Nanobody design against Cadherin-6

The target was human Cadherin-6, represented by this sequence: SKLAYILQIREDAQINTTIGSVTAQDPDAARNPVKYSVDRHTDMDRIFNIDSGNGSIFTSKLLDRETLLWHNITVIATEINNPKQSSRVPLYIKVLDVNDNAP

The starting nanobody, numbered sequentially rather than by an antibody scheme, was: QVQLVESGGGLVQAGGSLRLSCAASGRTFSTLPMAWFRQAPGKEREFVAAVPGSPFTEYADSVKGRFTISRDNAKNTVFLQMNSLKPEDTAVYYCAADDGSGPIYRAGDYNYWGQGTQVTVSS

Structure prediction before any mutation:
């Protein structure tokens, strides 16, 4: 019943690369529209961002796998019609090694 | 190929403790997301706990505060320390591993499974 996601991104990803999407809406639950944001305290370097409407997650800075193999950021989904109601969705983002130039 | 073998199950009285182990073998298992699921008779397999990546952990609400998942990469082993056991914890416990993306709690997204170990908690 808890929502949390694992996502993957190549270490050589350009800025504005989409890495995946999340939803805070259970298909069996009430469908109150939400807006998405990143809890900036979990991503102080502002490496990731999220589309507030559709939950698409993308890069805002180049990745450095030698610094971190995993990022743990939190997405906040806030009900548009009831902003005091929000949920927190952990994301575990694995930076993939792309050390080969070919095949 | 990753092979997973669970151990440590058994019969224990309510309030007691057990420690489950999941030994992984294969070439690439130290970085895999790993999880424990359980299945009681007549019920669907349900999420218990996960270690998505070191040092991160996630727990089902029903076990949070009582169970602790941990990973020893040197031994290629994931553990589930189960404290304050209750009769409703009775189930076959399965170790699972995933090499993809998606929700952590969904059993259908895990590619590798052990054969399971029985945990029985008597009142």
């Amino acid at each position: 019943s808890k929502l949390a996601y694992i996502l993957q991104i190549r270490e050589d990803a350009q800025i504005n690369t989409t890495i995946g999407s999340v939803t805070a809406q259970d298909p069996d639950a009430a469908r109150n529209p939400v807006k998405y944001s990143v809890d900036r305290h979990t991503d102080m370097d502002r490496i990731f961002n999220i589309d507030s409407g559709n939950g698409s997650i993308f890069t805002s800075k180049l990745l450095d796998r030698e610094t971190l193999l995993w990022h743990n950021i939190t997405v906040i989904a806030t009900e548009i019609n009831n902003p005091k109601q929000s949920s927190r969705v952990p994301l575990y983002i694995k930076v993939l090694d792309v050390n080969d130039n070919a095949p | 190929q990753v092979q997973l073998v669970e151990s440590g199950g058994g019969l224990v009285q309510a309030g007691g403790s057990l420690r489950l182990s999941c030994a992984a073998s294969g070439r690439t298992f130290s970085t895999l997301p790993m999880a424990w699921f359980r299945q009681a008779p007549g019920k669907e397999r349900e999420f218990v706990a996960a270690v998505p990546g070191s040092p991160f952990t996630e727990y089902a609400d029903s076990v949070k505060g009582r169970f602790t998942i941990s990973r020893d990469n040197a031994k290629n082993t994931v553990f589930l320390q189960m404290n304050s056991l209750k009769p409703e914890d009775t189930a076959v416990y399965y170790c699972a591993a995933d090499d993809g993306s998606g929700p952590i709690y969904r059993a259908g997204d895990y590619n590798y499974w052990g054969q399971g170990t029985q945990v029985t908690v008597s009142s």

All structures and effects on binding described here were predicted by computation, and none was measured.

Round 1 put tyrosine in place of the binder's Phe56, and the variant scored level with the starting design, which remained the baseline. Phe56, in CDR2, had rested against the target's Asn72 and Tyr92. Tyrosine adds only a hydroxyl to that ring, but the variant could not be placed on the target with confidence, so what the hydroxyl did was unclear.

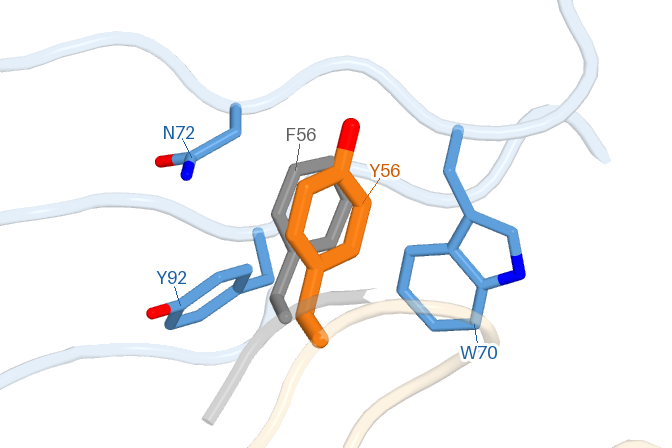
Tyrosine in place of Phe56 near the target's Trp70, Asn72 and Tyr92, with the old side chain gray, the new one orange and target residues blue. Each close-up shows one of several predicted models, with close polar atoms joined by dashes; the text goes by what most predictions agree on, which may be fewer bonds.

Round 2 tried tryptophan in place of Tyr105, in CDR3, and scored about the same as the baseline. Either ring lay against the target's Leu3, suggesting that tyrosine already covered the useful surface. Elsewhere, the binder's Phe47 reached Leu3 and its Lys64 no longer sat near the like-charged target Lys2, while its Gly100 lost a backbone hydrogen bond to the target's Gln8. Tyr105 stayed.

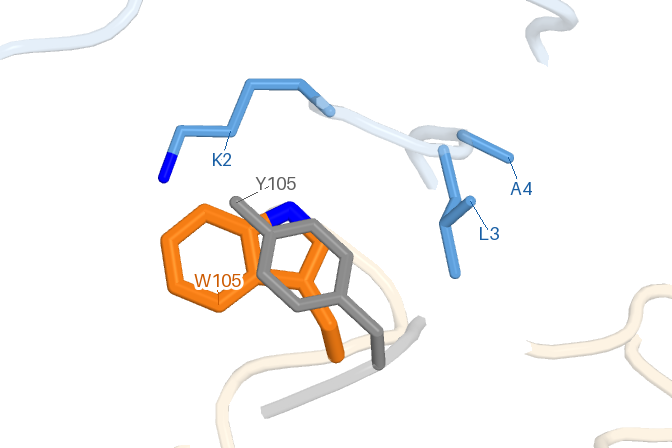
Tryptophan in place of Tyr105, with the target's Lys2, Leu3 and Ala4.

In round 3, proline in place of Ile104 scored below the baseline and was dropped. This CDR3 isoleucine had hydrogen-bonded backbone to backbone with the target's Ala4, and had packed against target residues Ala4, Ile6 and Tyr92. The variant gave no reliable pose. Proline has no amide hydrogen and restricts the chain's shape, so it may have disrupted that backbone pairing.

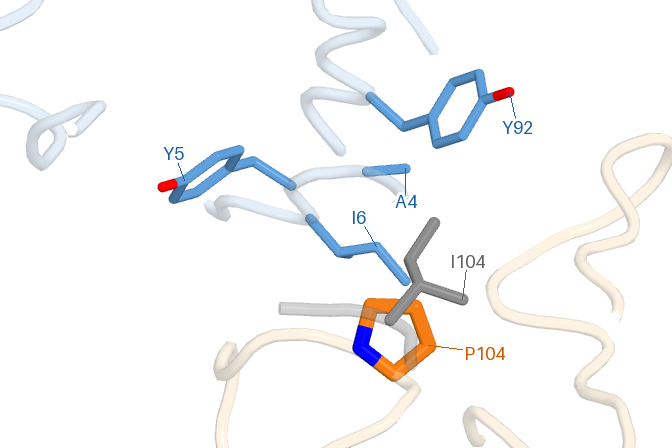
Proline in place of Ile104, with the target's Ala4, Tyr5, Ile6 and Tyr92.

Round 4 introduced tyrosine in place of Pro52, in CDR2, and the design scored below the baseline. The compact proline ring had sat against the target's Ile6 and Tyr92. A long aromatic side chain may have been too much for that space, although the variant's placement was too uncertain to show a clash. Pro52 was retained.

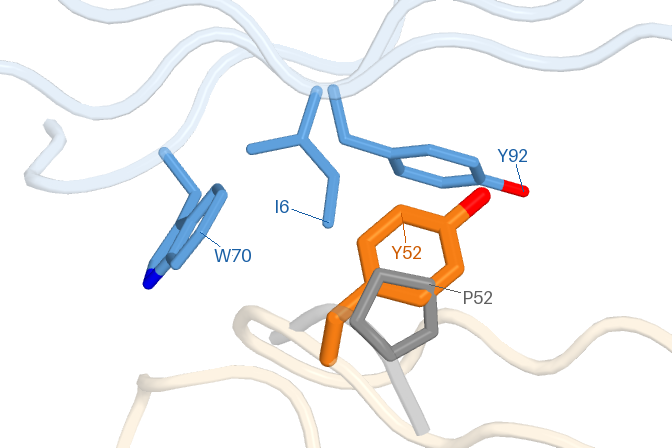
Tyrosine in place of Pro52, laid onto the earlier design's pose, with the target's Ile6, Trp70 and Tyr92.

With valine in place of Ile104, round 5 scored above the baseline and replaced it. Valine preserved the backbone bond to the target's Ala4 and the packing on Ala4 and Ile6, and it touched Tyr5 instead of Tyr92. The binder's Thr31 also gained a hydrogen bond to the target's Lys94 and its Ser101 settled against Leu7, though Gly100 lost its bond to Gln8. Valine is branched and nonpolar like isoleucine but one carbon smaller, which may have let the loop seat more comfortably.

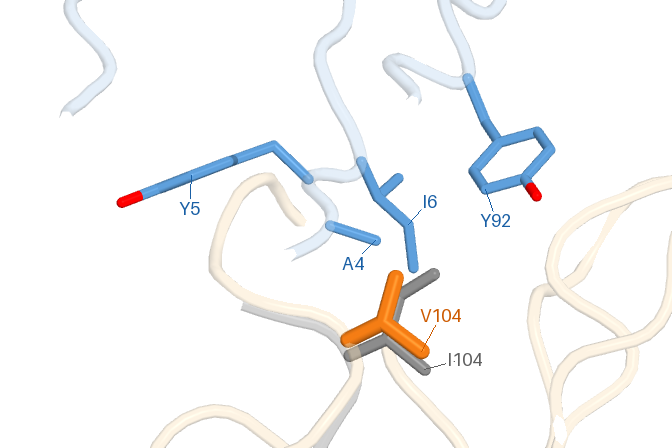
Valine in place of Ile104, with the target's Ala4, Tyr5, Ile6 and Tyr92.

Round 6 used isoleucine in place of Asp99, in CDR3. It scored above the valine design and became the baseline. The aspartate had bonded to the target's Gln8 through its backbone, whereas isoleucine packed on the target's Ile6, and neighboring Gly100 took over the Gln8 bond. The binder's Phe47 gained contact with Leu3, while Val104 came off Tyr5 and Tyr105 off Lys2. The likely benefit was a hydrocarbon side chain covering nonpolar surface that a carboxylate suited poorly.

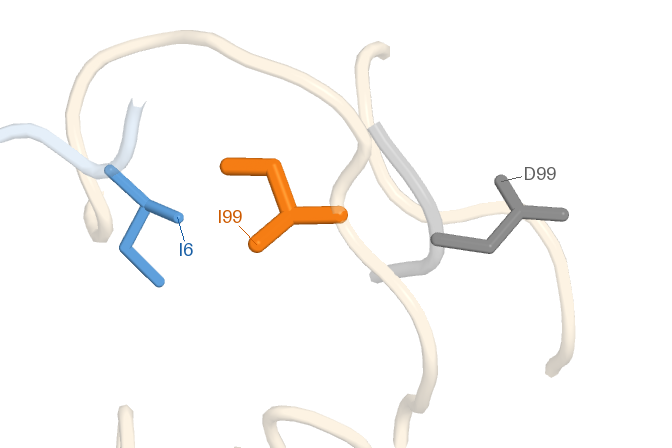
Isoleucine in place of Asp99, with the target's Ile6.

Methionine in place of Asp98, the adjacent CDR3 residue, scored above the baseline in round 7 and was carried forward with Val104 and Ile99. The aspartate had made no lasting contact with the target, but the flexible, nonpolar methionine reached the target's Ile6. The backbone bond to Gln8 moved from the binder's Gly100 to Ile99, Val104 regained Tyr5, and Phe47 and Glu58 left Leu3 and Ala4, respectively. Further covering Ile6 probably helped, though the removal of a negative charge could also have contributed.

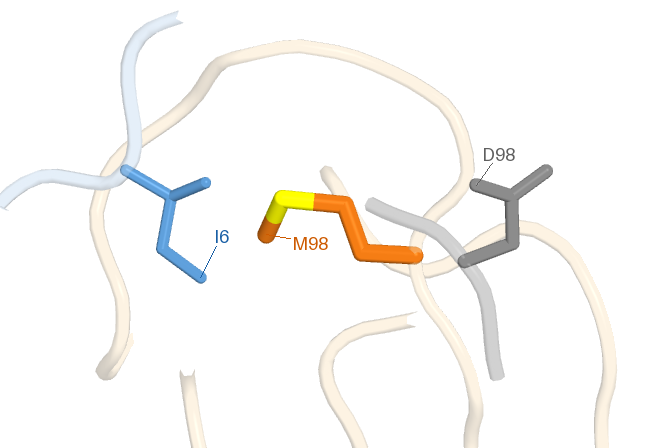
Methionine in place of Asp98, with the target's Ile6.

Round 8 placed alanine at the position of Thr31, in CDR1, and scored on a par with the baseline. Threonine had hydrogen-bonded to the target's Lys94 through both backbone and side chain, while alanine only grazed Lys94 and Trp70. The bond from the binder's Ile99 to Gln8 also disappeared. These polar contacts seemed to be worth little, perhaps because water could readily replace them. Thr31 stayed.

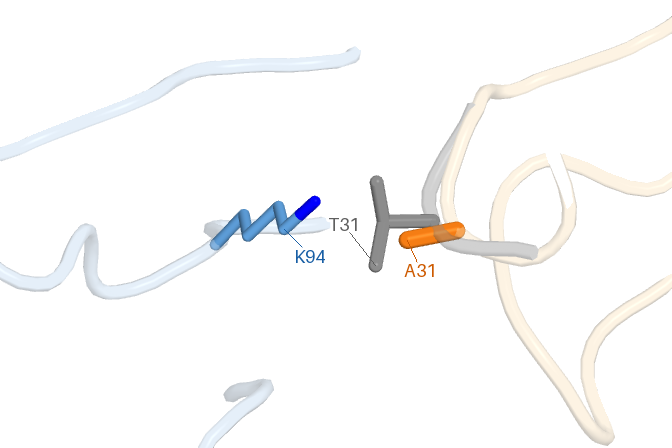
Alanine in place of Thr31, with the target's Lys94.

Round 9 combined leucine in place of Thr57 with valine in place of Glu58, and this CDR2 pair scored below the baseline. Position 57 went from brushing the target's Tyr92 to having no stable contact. Glu58 had formed a salt bridge with the target's Lys2 and had both hydrogen-bonded to and packed on Tyr92. Valine kept only the packing, and the binder's Val104 also came to touch Tyr92. Losing the carboxylate was a plausible cause, but neither change was tested alone. Both were discarded.

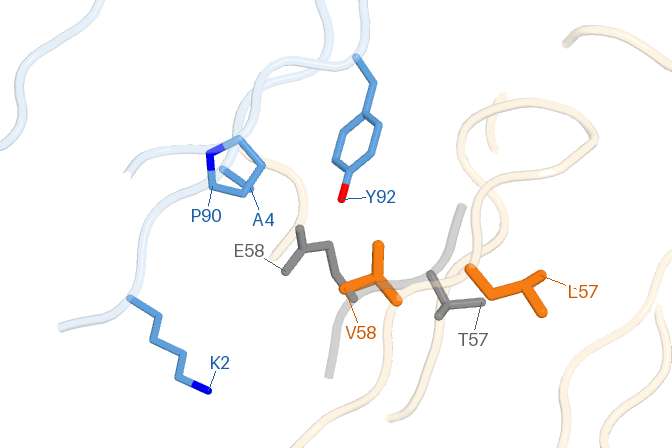
Valine in place of Glu58 and leucine in place of Thr57, with the target's Lys2, Ala4, Pro90 and Tyr92.

In round 10, threonine in place of Val104 scored below the baseline. The backbone bond to the target's Ala4 survived, as did packing on Ala4 and Ile6, but contact with Tyr5 was lost. Threonine has nearly the shape of valine, with a hydroxyl for one methyl group, so the result suggested a cost to putting a polar group against this nonpolar surface. Valine was kept.

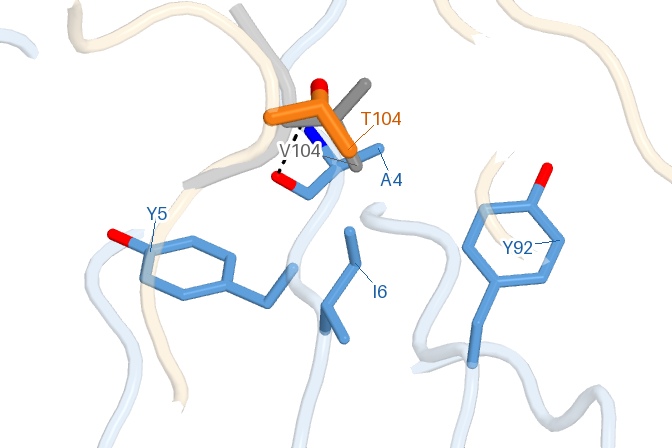
Threonine in place of Val104, with the target's Ala4, Tyr5, Ile6 and Tyr92.

Round 11 tested tryptophan in place of Gly53, in CDR2, and scored even with the baseline. Glycine had scarcely reached the target's Trp70, while tryptophan packed on both Trp70 and Tyr92. The binder's Glu58 also met Ala4, and its Tyr105 left Lys2. There was evidently room for a large ring, but the added contact brought no predicted gain in binding, and it was not adopted.

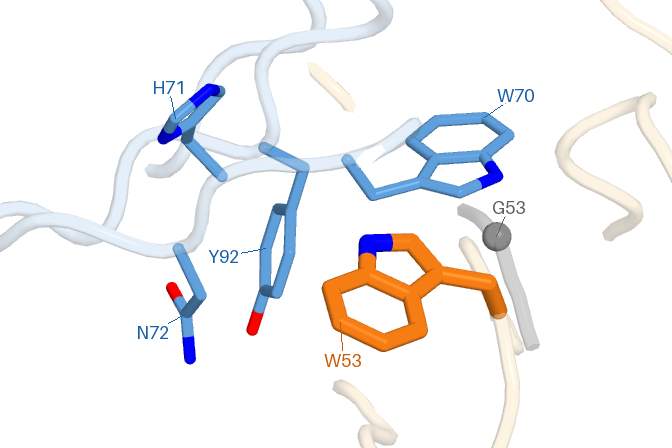
Tryptophan in place of Gly53, with the target's Trp70, His71, Asn72 and Tyr92.

Glutamate in place of Gly53 and leucine in place of Gly100 came together in round 12, which scored below the baseline. Glutamate lay against the target's Trp70, and leucine, like the CDR3 glycine before it, only skimmed Ile6 and Gln8. The contacts did not explain the drop. A charge beside an aromatic ring or lost flexibility in CDR3 could each have been responsible, and both glycines stayed.

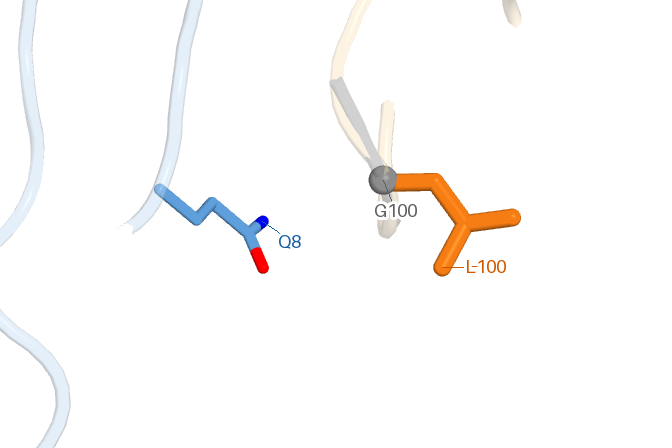
Leucine in place of Gly100, with the target's Gln8.

Round 13 put isoleucine in place of Gly53 and scored no differently from the baseline. Where glycine had hardly touched the target, isoleucine packed on Trp70 and Tyr92. The binder's Pro33 also gained contact with Trp70, and its Glu58 with Ala4. A branched aliphatic group thus did no more here than an aromatic one, and the baseline stood.

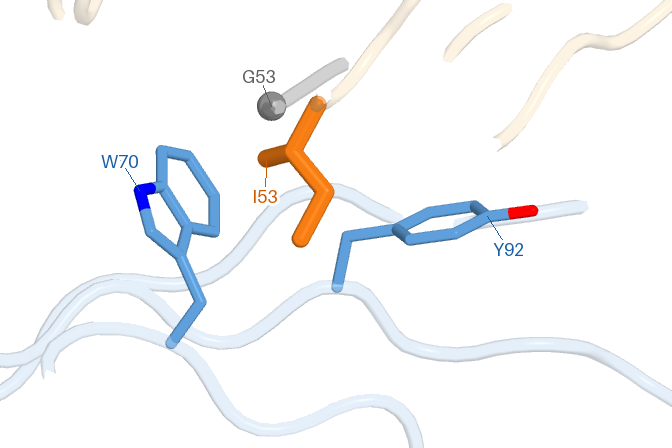
Isoleucine in place of Gly53, with the target's Trp70 and Tyr92.

Alanine in place of Gly53, in round 14, also scored level with the baseline. Its methyl group turned a glancing contact with the target's Trp70 into packing, and the binder's Pro33 again joined in. Since small, medium and large nonpolar residues fared alike, position 53 appeared to be a tolerant site where extra coverage added little. Glycine was left in place.

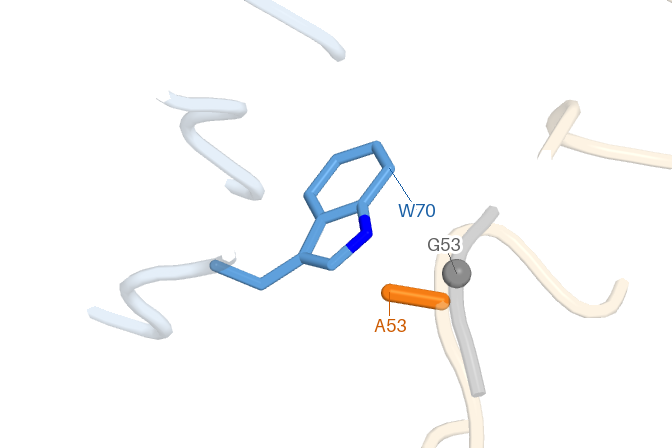
Alanine in place of Gly53, with the target's Trp70.

Round 15 paired aspartate in place of Ser30 with arginine in place of Pro103, and the design scored above the baseline. Both changes were carried forward. Position 30, in CDR1, had no persistent target contact before or after. In CDR3, arginine packed on the target's Tyr5 as proline had. Nearby, the binder's Tyr105 gained a hydrogen bond to Lys2 and packing on Ala4, while Ile99 lost its bond to Gln8. Arginine suits aromatic neighbors, and removing proline may have let the loop adjust, but the gain could be credited only to the pair.

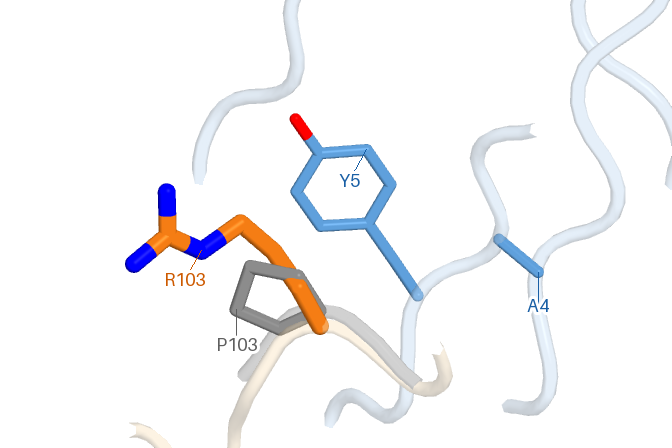
Arginine in place of Pro103, with the target's Ala4 and Tyr5.

In round 16, glutamate in place of Ser54 scored about equal to the new baseline and was not kept. Both residues made only marginal contact with the target's Trp70. This CDR2 position probably faced mostly solvent, where a charge would be easily accommodated but have little to act on.

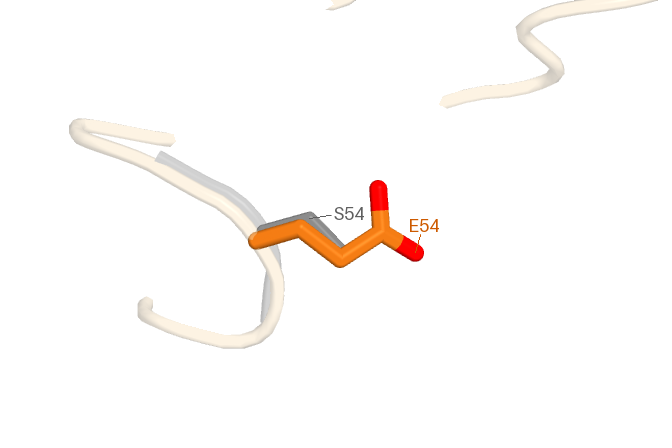
Glutamate in place of Ser54, with no target residue close enough to be drawn.

Round 17 tried isoleucine in place of Pro52 and scored alongside the baseline, which was unchanged. Isoleucine maintained proline's packing on the target's Ile6 and Tyr92 and extended it to Trp70. Together with the earlier tyrosine result, this suggested that the site accepted a modest aliphatic residue more readily than a bulky aromatic one, and did not depend on the proline ring.

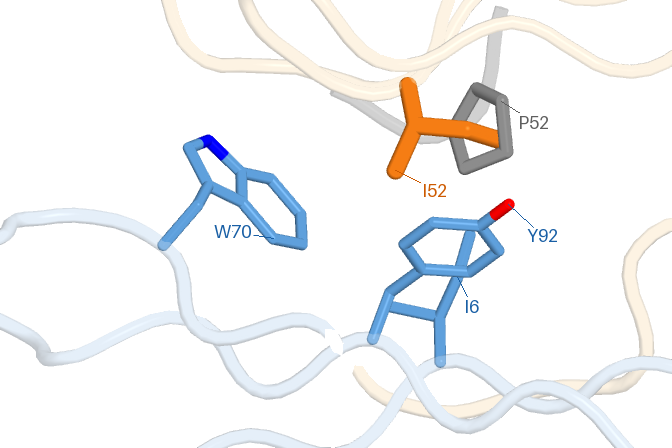
Isoleucine in place of Pro52, with the target's Ile6, Trp70 and Tyr92.

With serine in place of Gly102 and isoleucine in place of Val104, round 18 scored far below the baseline and was rejected. Both CDR3 positions held their backbone bonds, 102 to the target's Ile6 and 104 to Ala4, and isoleucine even added packing on Tyr5 and Tyr92. The contacts therefore did not account for the fall. Isoleucine had already done less well than valine, and serine may have strained a backbone shape that glycine adopts easily, but their shares could not be separated.

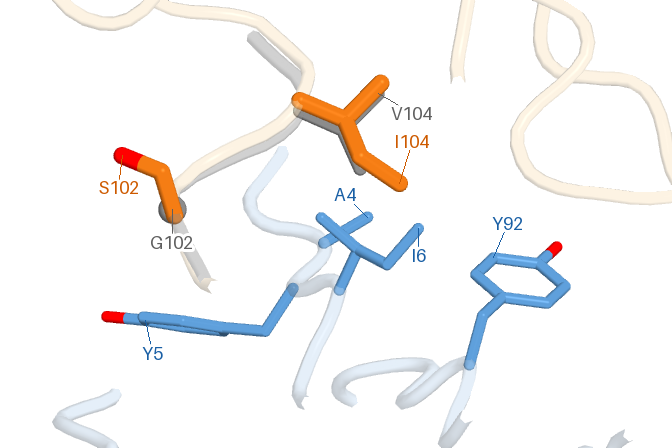
Isoleucine in place of Val104 and serine in place of Gly102, with the target's Ala4, Tyr5, Ile6 and Tyr92.

The best design overall came from round 15 and carried Asp30, Met98, Ile99, Arg103 and Val104. It scored far above the starting nanobody, and its interface was predicted with moderate confidence. Its sequence was: QVQLVESGGGLVQAGGSLRLSCAASGRTFDTLPMAWFRQAPGKEREFVAAVPGSPFTEYADSVKGRFTISRDNAKNTVFLQMNSLKPEDTAVYYCAAMIGSGRVYRAGDYNYWGQGTQVTVSS

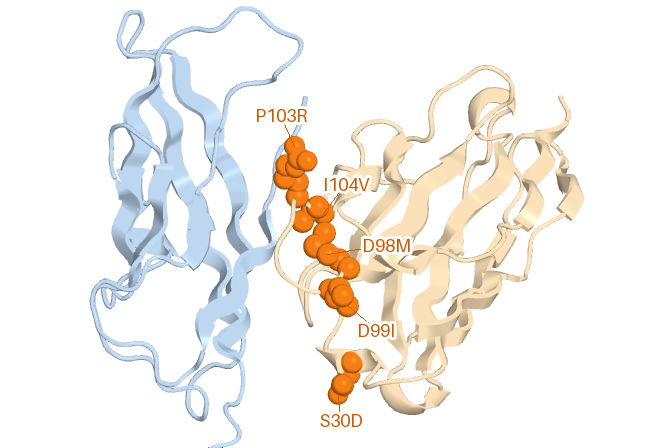
The final complex, with the target pale blue, the binder pale orange and the side chains that differ from the start as orange spheres.

The predictions favored a binder that ran CDR3 along the target's Lys2 to Gln8, with Gly102 and Val104 bonding backbone to backbone with the target's Ile6 and Ala4. Position 104 did best with a small, branched, nonpolar side chain. Ile6 was the center of the nonpolar contact, covered by the binder's Pro33, Pro52, Met98 and Val104. Hydrophobic residues beat aspartate at both 98 and 99, although Ile99 had no steady contact in the final model. Arg103, favored together with Asp30, lay on the target's Tyr5, and an aromatic residue at 105 covered Leu3.

On the CDR2 side, the predictions supported a compact nonpolar residue at 52, an aromatic ring at 56 against the target's Trp70, Asn72 and Tyr92, and keeping Glu58 hydrogen-bonded to Tyr92. The target's Lys2 took hydrogen bonds from the binder's Tyr105 and Tyr59 backbone and a salt bridge from Asp61, though the binder's Lys64 remained nearby. The changes tried singly at 31, 53 and 54 made little difference. The predictions argued against proline, threonine or isoleucine at 104, tyrosine at 52, and the paired changes that removed Glu58, Gly100 or Gly102.